# Shaping a nanobody against the RelE toxin

The target is RelE from Actinomycetes, the mRNA-degrading endonuclease of the RelBE toxin-antitoxin system. The site considered here spans helices and strands, mixing nonpolar side chains with charged ones.

Target sequence: MSESRTSGPYRVVLSSAAVRSLHKVPPRIAEALVTFAFVALADNPQRRGKRLVAEFAGLWSARRGDYRIIYEIDDEVRVVGIVRVAHRSEAYRAP

Starting nanobody sequence: QVQLQESGGGLVQPGGSLRLSCAASGRTFSTNQMSWFRQAPGKEREFVATAIWIGNLTFYADSVQGRFTVSRDNAKNTVYLQMNSLKPEDTAVYYCAIVESGDKRWGLVYWGQGTQVTVSS

A model of the two together, with the target as the first chain:
């Protein structure tokens, strides 16, 4: 375990905001987004998404169909923190 | 300040079933996620299942997919793990965990003390 954890997948955590945003999408889409996060992002979050810039610096975005998953990567503890999900038309709106 | 209490473990024959419970007390919890982990003798702790409040979304490790079902009773702050078609390889101490998003650091994890599950013929 300890040796495999040095190169193992990330642990995915959903924020309260991410949970609320998942409520706003169709159930089958929400399942697909969560599955992608827990499988693909957990495996390689840097390859699966793009680093955001400007007012969204420090965040990442991954595309899944018409939806975006906005997340942070904490490499010190090997965590992918899901900040929210959104339709592409709303993913980059300022708070 | 947060307490997690697992129960429902025991000895069962291969092919049998058990239902684990994890009750949370101490403070009101967000609707993020509650998870089950397990640790077999000589092995590292491993992920088993996660229940996410919204949409009744659940995730399972490949080794338990189709055999285990995680569910939640929000009124009781309790998560359940229904374990069917048990195999000797499922023998482990099962732990409940609550993961919250904190400050800027992810994964404030609260662990229970564990409950033993033994599958033996």
């Amino acid at each position: 375990m300890s040796e495999s954890r040095t190169s193992g997948p990330y642990r995915v955590v959903l924020s309260s905001a991410a949970v609320r945003s998942l409520h706003k999408v169709p159930p089958r889409i929400a399942e697909a987004l969560v599955t992608f996060a827990f499988v693909a992002l957990a495996d390689n979050p840097q390859r699966r998404g793009k680093r955001l810039v400007a007012e969204f610096a420090g965040l990442w975005s991954a595309r899944r169909g018409d939806y975006r998953i906005i997340y942070e990567i904490d490499d010190e503890v090997r965590v992918v923190g899901i900040v929210r999900v959104a339709h592409r038309s709303e993913a980059y709106r300022a708070p | 300040q947060v307490q997690l209490q697992e129960s429902g473990g025991g000895l069962v024959q291969p092919g049998g079933s058990l239902r684990l419970s994890c009750a949370a007390s101490g403070r009101t919890f967000s609707t993020n996620q509650m998870s089950w982990f397990r640790q077999a003798p000589g092995k590292e702790r491993e992920f088993v299942a996660t229940a996410i409040w919204i949409g009744n979304l659940t995730f399972y490790a490949d080794s338990v997919q189709g055999r285990f079902t995680v569910s939640r009773d929000n009124a009781k702050n309790t998560v359940y793990l229904q374990m069917n078609s048990l195999k000797p390889e499922d023998t482990a101490v099962y732990y409940c965990a609550i993961v919250e998003s904190g400050d800027k650091r992810w994964g404030l994890v609260y662990w229970g003390q564990g409950t033993q599950v033994t599958v033996s013929s």

All structures and outcomes here are model predictions, not experimental findings. The binder has 121 residues, numbered sequentially rather than by an antibody scheme, and starts without a reliable placement on RelE. Each step mutates the running best, initially this starting design, and is compared with it.

## The binding loops: CDR1, CDR2 and CDR3

Q: Step 1 mutates Gly55 to Leu in CDR2. What happens?

A: Predicted affinity falls. Leucine adds bulk and restricts the backbone, but neither version docks reliably, so contacts cannot supply a reason.

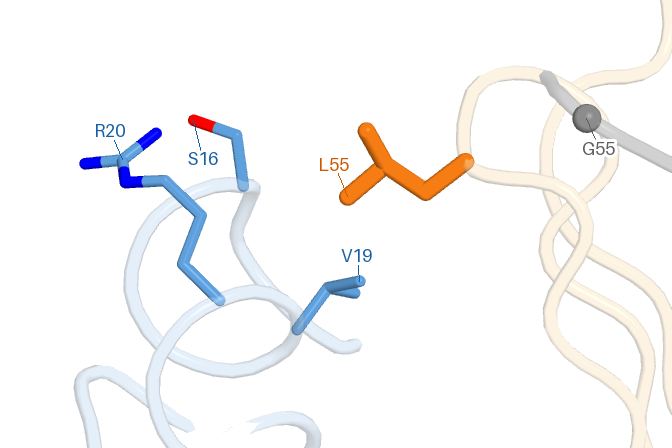
Gly55 to Leu is shown near target Ser16, Val19 and Arg20, with the old binder overlaid on the new pose, the old side chain gray, the new orange and target residues blue. These views use one predicted model apiece and draw its polar contacts as dashes; a bond that most other predictions lack is treated as absent in the text.

Q: How does Asn32 to Tyr, in CDR1, fare in step 2?

A: It lowers predicted affinity. A small amide becomes an aromatic ring, but the binder's placement stays too uncertain to interpret.

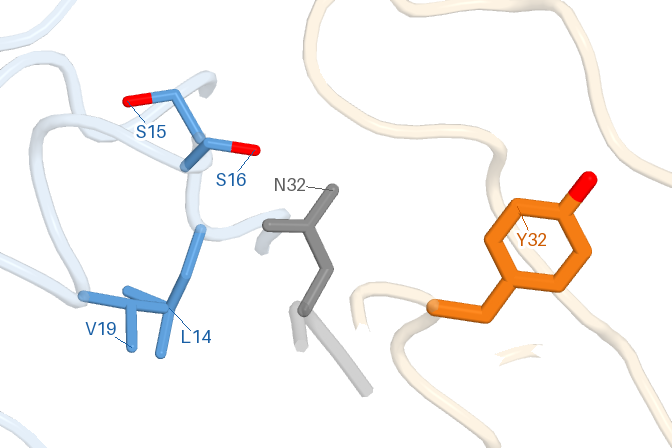
Asn32 to Tyr appears beside target Leu14, Ser15, Ser16 and Val19.

Q: Step 3 puts a negative charge in CDR1 with Thr31 to Asp. What follows?

A: Predicted affinity drops, with no dependable contacts to explain why.

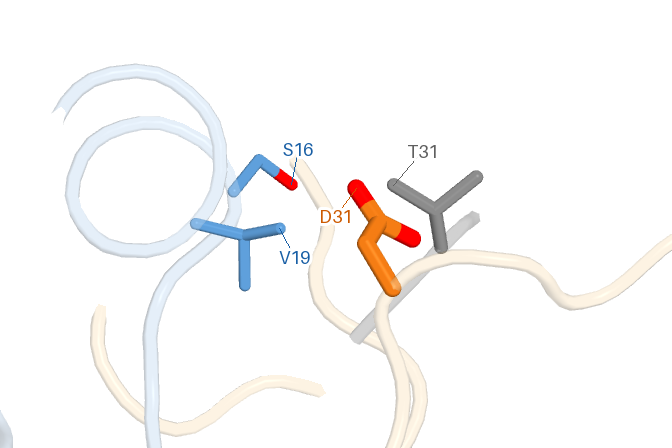
Thr31 to Asp is drawn with target Ser16 and Val19.

Q: What does Phe59 to Met, in CDR2, do in step 4?

A: Predicted affinity is about level. The flexible, nonpolar methionine rests against target Glu31 and Val34, where the start had no reliable contacts. That brings no clear gain, so phenylalanine stays.

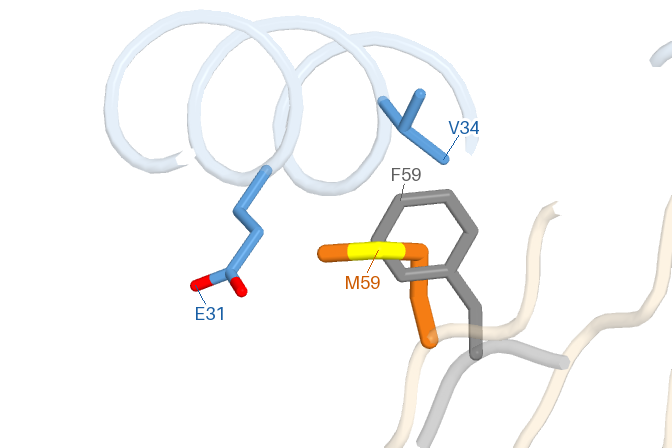
Phe59 to Met is overlaid on the new pose beside target Glu31 and Val34.

Q: Step 5 pairs Gln33 to Tyr in CDR1 with Arg105 to Tyr in CDR3. What results?

A: Predicted affinity falls. The binder remains unsettled, and the two effects cannot be separated.

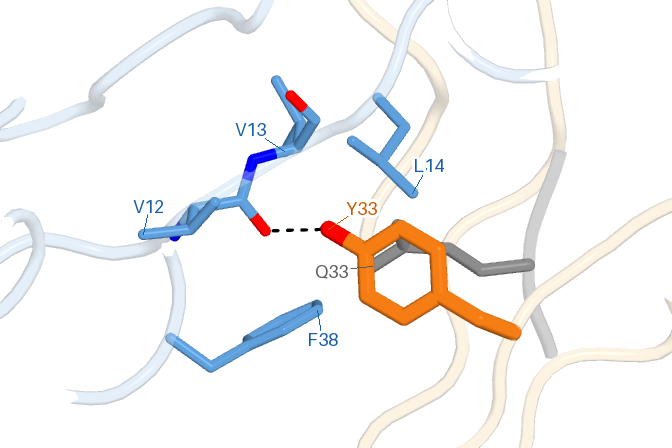
Gln33 to Tyr appears with target Val12, Val13, Leu14 and Phe38.

Q: Does Ile52 to Leu, in CDR2, matter in step 6?

A: Yes, predicted affinity declines. Only the branching differs, so shape may matter here, although no trustworthy pose confirms it.

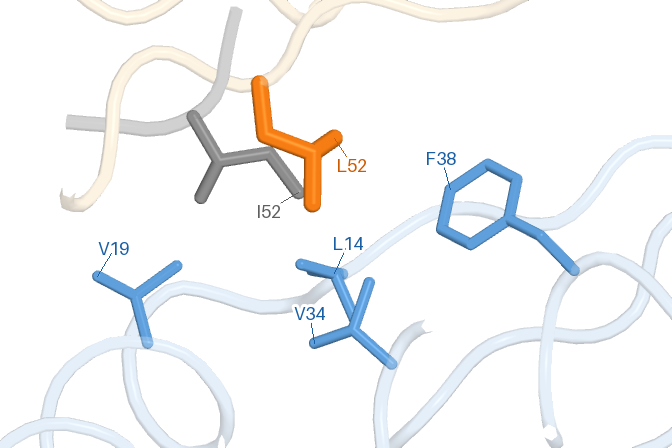
Ile52 to Leu sits among target Leu14, Val19, Val34 and Phe38.

Q: Step 7 combines Gln33 to Lys in CDR1 with Ser101 to Trp in CDR3. What is the effect?

A: The pair lowers predicted affinity. Charge and bulk arrive together, and the uncertain docking singles out neither.

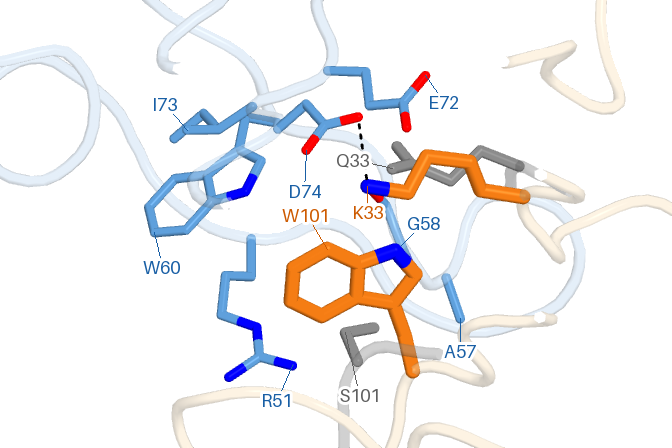
Gln33 to Lys and Ser101 to Trp are overlaid on the new pose, with target residues including Arg51, Trp60, Glu72 and Asp74.

Q: What comes of Ile52 to Pro with Phe59 to Trp, both in CDR2, in step 8?

A: Predicted affinity goes down. A stiffer backbone and a larger ring leave the placement unresolved and the cause unknown.

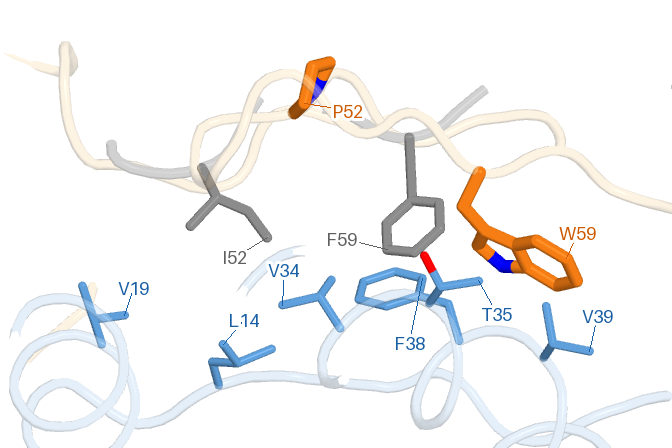
Ile52 to Pro and Phe59 to Trp appear near target Val34, Thr35, Phe38 and Val39.

Q: Step 9 tries Phe59 to Asn in CDR2. How does it compare?

A: Predicted affinity falls, and no reliable pose emerges. Since methionine is tolerated, this position may prefer a sizeable nonpolar side chain.

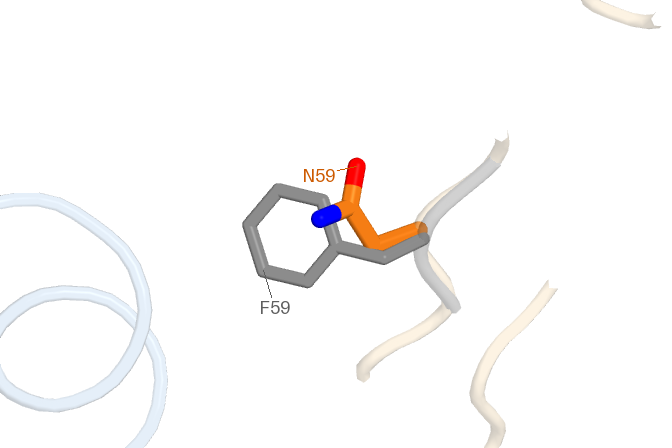
Phe59 to Asn is overlaid on the new pose, with no target residue near enough to draw.

Q: What happens with Val109 to Tyr, in CDR3, in step 10?

A: Predicted affinity rises. The binder now takes a definite position, with Tyr109 against target Arg11. Tyrosine reaches farther than valine and offers arginine both an aromatic face and a hydroxyl, which plausibly helps anchor the loop. This becomes the running best.

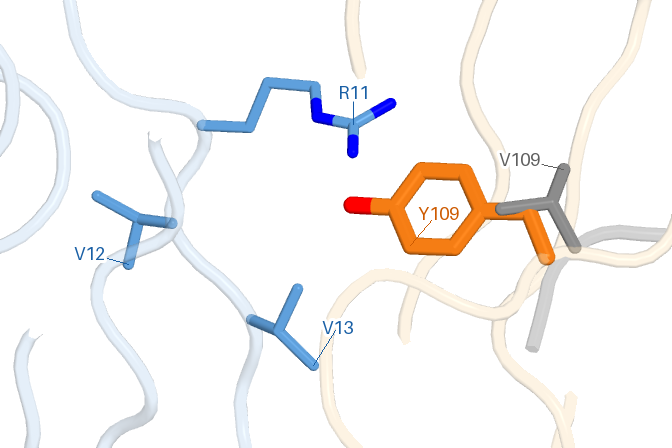
Val109 to Tyr is shown with target Arg11, Val12 and Val13.

## The target's helices and neighbouring strands

Q: Step 11 makes Thr50 to Lys and Leu57 to Ile in CDR2. What follows?

A: Predicted affinity falls sharply. Binder Thr50 lay against target Phe38, and binder Leu57 against target Glu31 and Val34; the variant no longer docks reliably. A long, charged lysine may suit that nonpolar patch poorly, but the altered branching at 57 could also contribute.

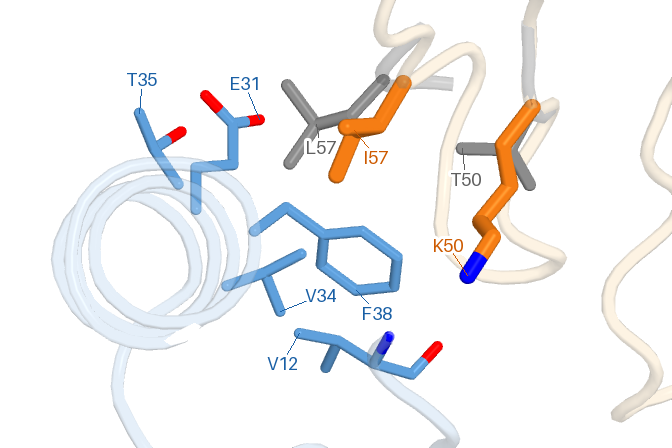
Thr50 to Lys and Leu57 to Ile are laid onto the earlier pose near target Glu31, Val34 and Phe38.

Q: How do Ile54 to Trp in CDR2 and Gly107 to Gln in CDR3 fare in step 12?

A: They bring a large fall in predicted affinity. Binder Ile54 met target Leu22, while binder Gly107 grazed target Arg11 and Val77. Both positions grow and the defined pose disappears, suggesting crowding at one or both.

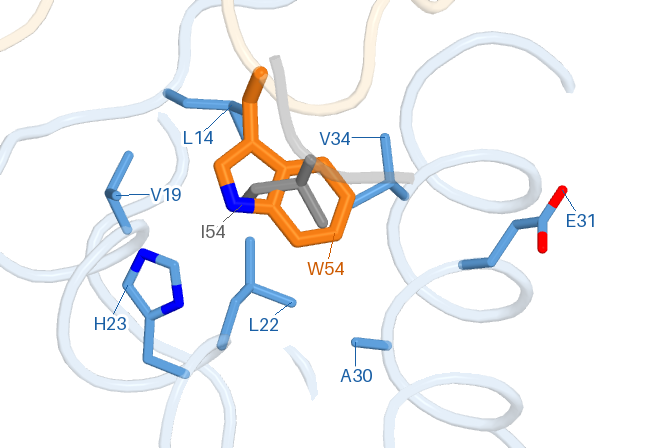
Ile54 to Trp appears among target residues including Leu22, His23, Ala30 and Val34.

Q: Step 13 mutates Val99 to Pro in CDR3. What is the result?

A: Predicted affinity rises, and the proline is carried forward. Both side chains touch target Val13, but the pose shifts: binder Ile52 gains target Val34, while binder Trp53 leaves target His23. Proline's constrained backbone may set CDR3 in a shape that seats the whole binder better.

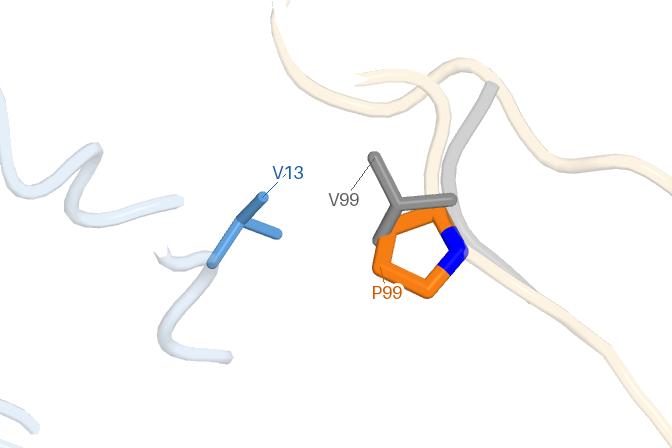
Val99 to Pro is drawn beside target Val13.

Q: Step 14 joins Asn32 to Tyr in CDR1 with Trp53 to Leu in CDR2. What happens?

A: Predicted affinity climbs, and both mutations join the running best. Binder Tyr32 lies against target Val19, which asparagine only brushed. Neither residue at 53 holds a steady contact, while binder Ile54 trades target Val19 for Ala30.

Covering a valine with a ring is reasonable chemistry, but neither mutation can take sole credit. Tyr32 alone lowered predicted affinity in step 2, so any benefit seems to depend on the rest of the binder.

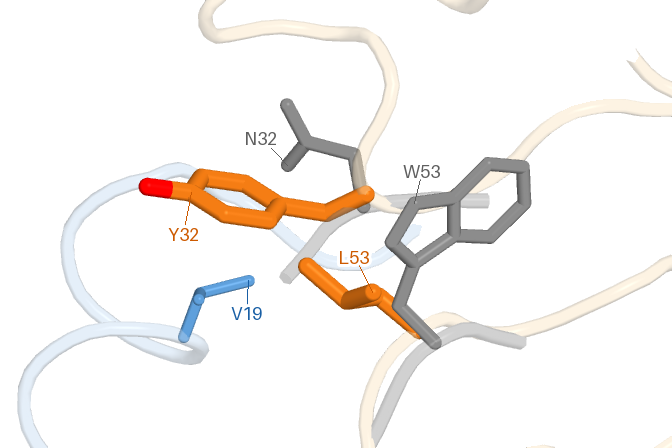
Asn32 to Tyr and Trp53 to Leu are shown with target Val19.

## Loop positions in and around the contact surface

Q: Step 15 revisits Gly55 to Leu in CDR2. What does it do in this background?

A: Predicted affinity drops steeply. Glycine only skimmed target Glu31, whereas leucine presses on target Ala30 and Val34. However, binder Ile54 loses target Ala30, and binder Trp106 loses target Asp74. Leucine may displace its neighbour or distort the loop, so a new contact need not be a net gain.

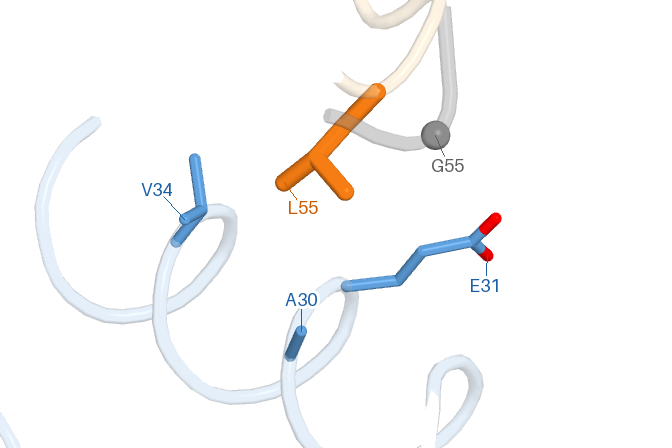
Gly55 to Leu appears beside target Ala30, Glu31 and Val34.

Q: What is the effect of Phe29 to Leu, in CDR1, in step 16?

A: Predicted affinity falls a long way. Neither side chain steadily touches RelE, yet the binder shifts. Its Leu108 gains target Val77, but its Ile52, Ile54 and Trp106 lose target Val34, Ala30 and Asp74, respectively. Phenylalanine may support the loops from within the nanobody.

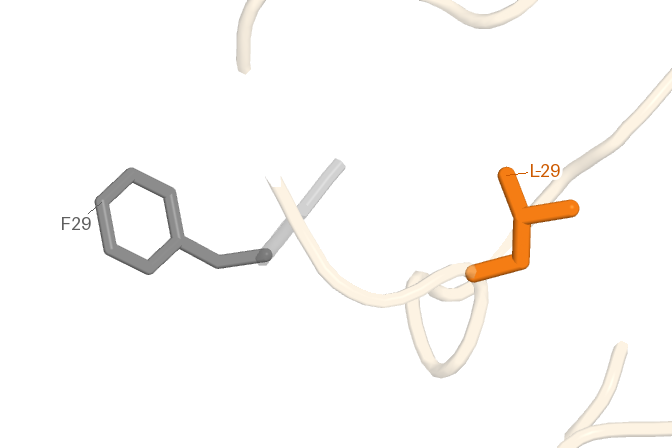
Phe29 to Leu is overlaid on the new pose, with no target residue within drawing range.

Q: Step 17 makes Gly107 to Ser in CDR3. How does the design respond?

A: Its predicted affinity falls. Glycine lightly touched target Arg11, Val77 and Val79, while serine settles against Val77. Binder Ile54 and Trp106 again lose target Ala30 and Asp74. The loop may need glycine's small size or flexibility, which would also fit step 12.

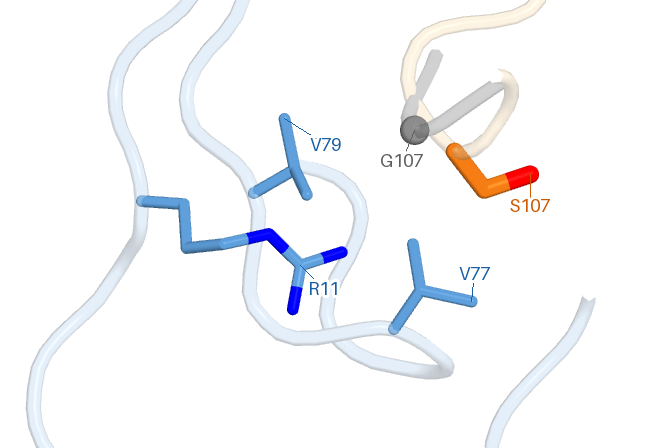
Gly107 to Ser is drawn with target Arg11, Val77 and Val79.

Q: What does Pro99 to Leu, in CDR3, bring in step 18?

A: A steep fall in predicted affinity. Leucine still meets target Val13, and binder Arg105 gains a salt bridge to target Glu72, but binder Ile54 and Trp106 lose target Ala30 and Asp74. Valine, proline and leucine all reach Val13, so proline's advantage probably lies in its backbone constraint.

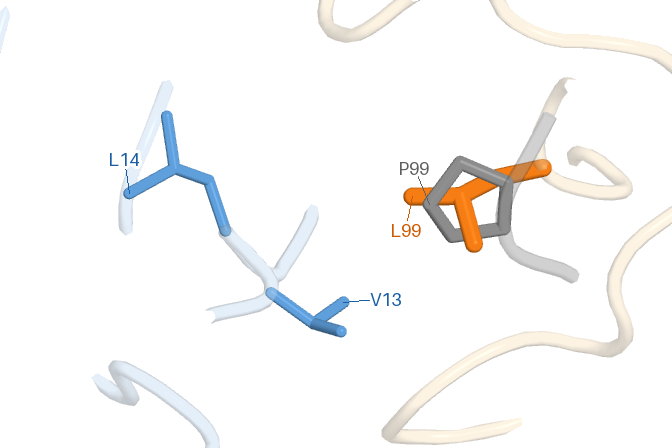
Pro99 to Leu appears beside target Val13 and Leu14.

Q: Step 19 combines Thr31 to Asp in CDR1 with Gly55 to Leu in CDR2. What results?

A: Predicted affinity falls heavily. Binder Asp31 grazes target Val19 and His23, where threonine had no steady partner, and binder Leu55 again meets target Ala30 and Val34. Binder Ile52 gains target Leu14, but binder Tyr32, Ile54 and Phe59 lose target Val19, Ala30 and Val39, respectively. Step 15 shows that Leu55 alone can cause a large fall; aspartate's share is unclear.

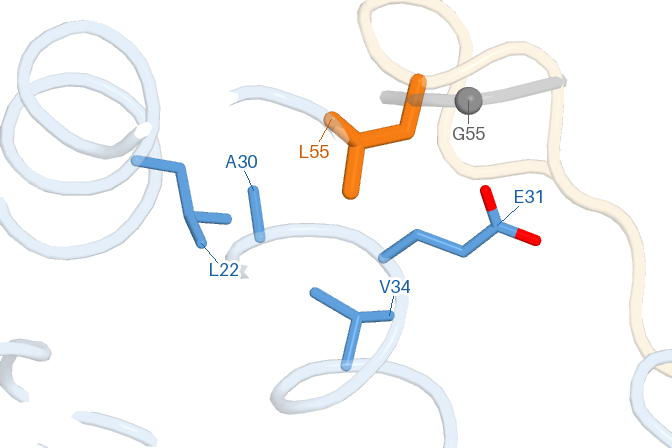
Gly55 to Leu is shown near target Leu22, Ala30, Glu31 and Val34.

## The whole interface

The overall best comes from step 14. It carries Asn32 to Tyr, Trp53 to Leu, Val99 to Pro and Val109 to Tyr, with a confidently modelled interface and predicted affinity far above the start.

Final sequence: QVQLQESGGGLVQPGGSLRLSCAASGRTFSTYQMSWFRQAPGKEREFVATAILIGNLTFYADSVQGRFTVSRDNAKNTVYLQMNSLKPEDTAVYYCAIPESGDKRWGLYYWGQGTQVTVSS

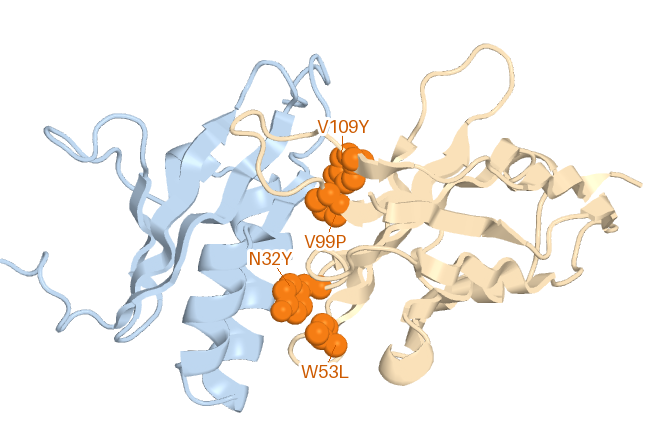
The final complex shows the target in pale blue and the binder in pale orange, with side chains that differ from the start as orange spheres.

Against the target's helices, the predictions favor a largely nonpolar CDR2. Binder Thr50, Ile52 and Phe59 gather around target Phe38, binder Ile52, Leu57 and Phe59 cover target Val34, and binder Ile54 meets target Leu22 and Ala30. Nearby, the ring of binder Tyr32 covers target Val19.

Along the strands, they favor hydrogen bonding and aromatic side chains. Binder Gln33 hydrogen-bonds to the backbone of target Val12 and Leu14, and binder Tyr109 to target Arg11. Binder Trp106, never mutated here, spreads across target Val13, Ser15, Asp74, Val79 and Gly81 and hydrogen-bonds to target Glu72.

The predictions also favor keeping the binder's Pro99, Phe29, Gly55 and Gly107, apparently for loop shape. They disfavor enlarging those glycines, placing a small polar residue at 59, and gaining a local contact at the expense of those made by binder Ile54 and Trp106.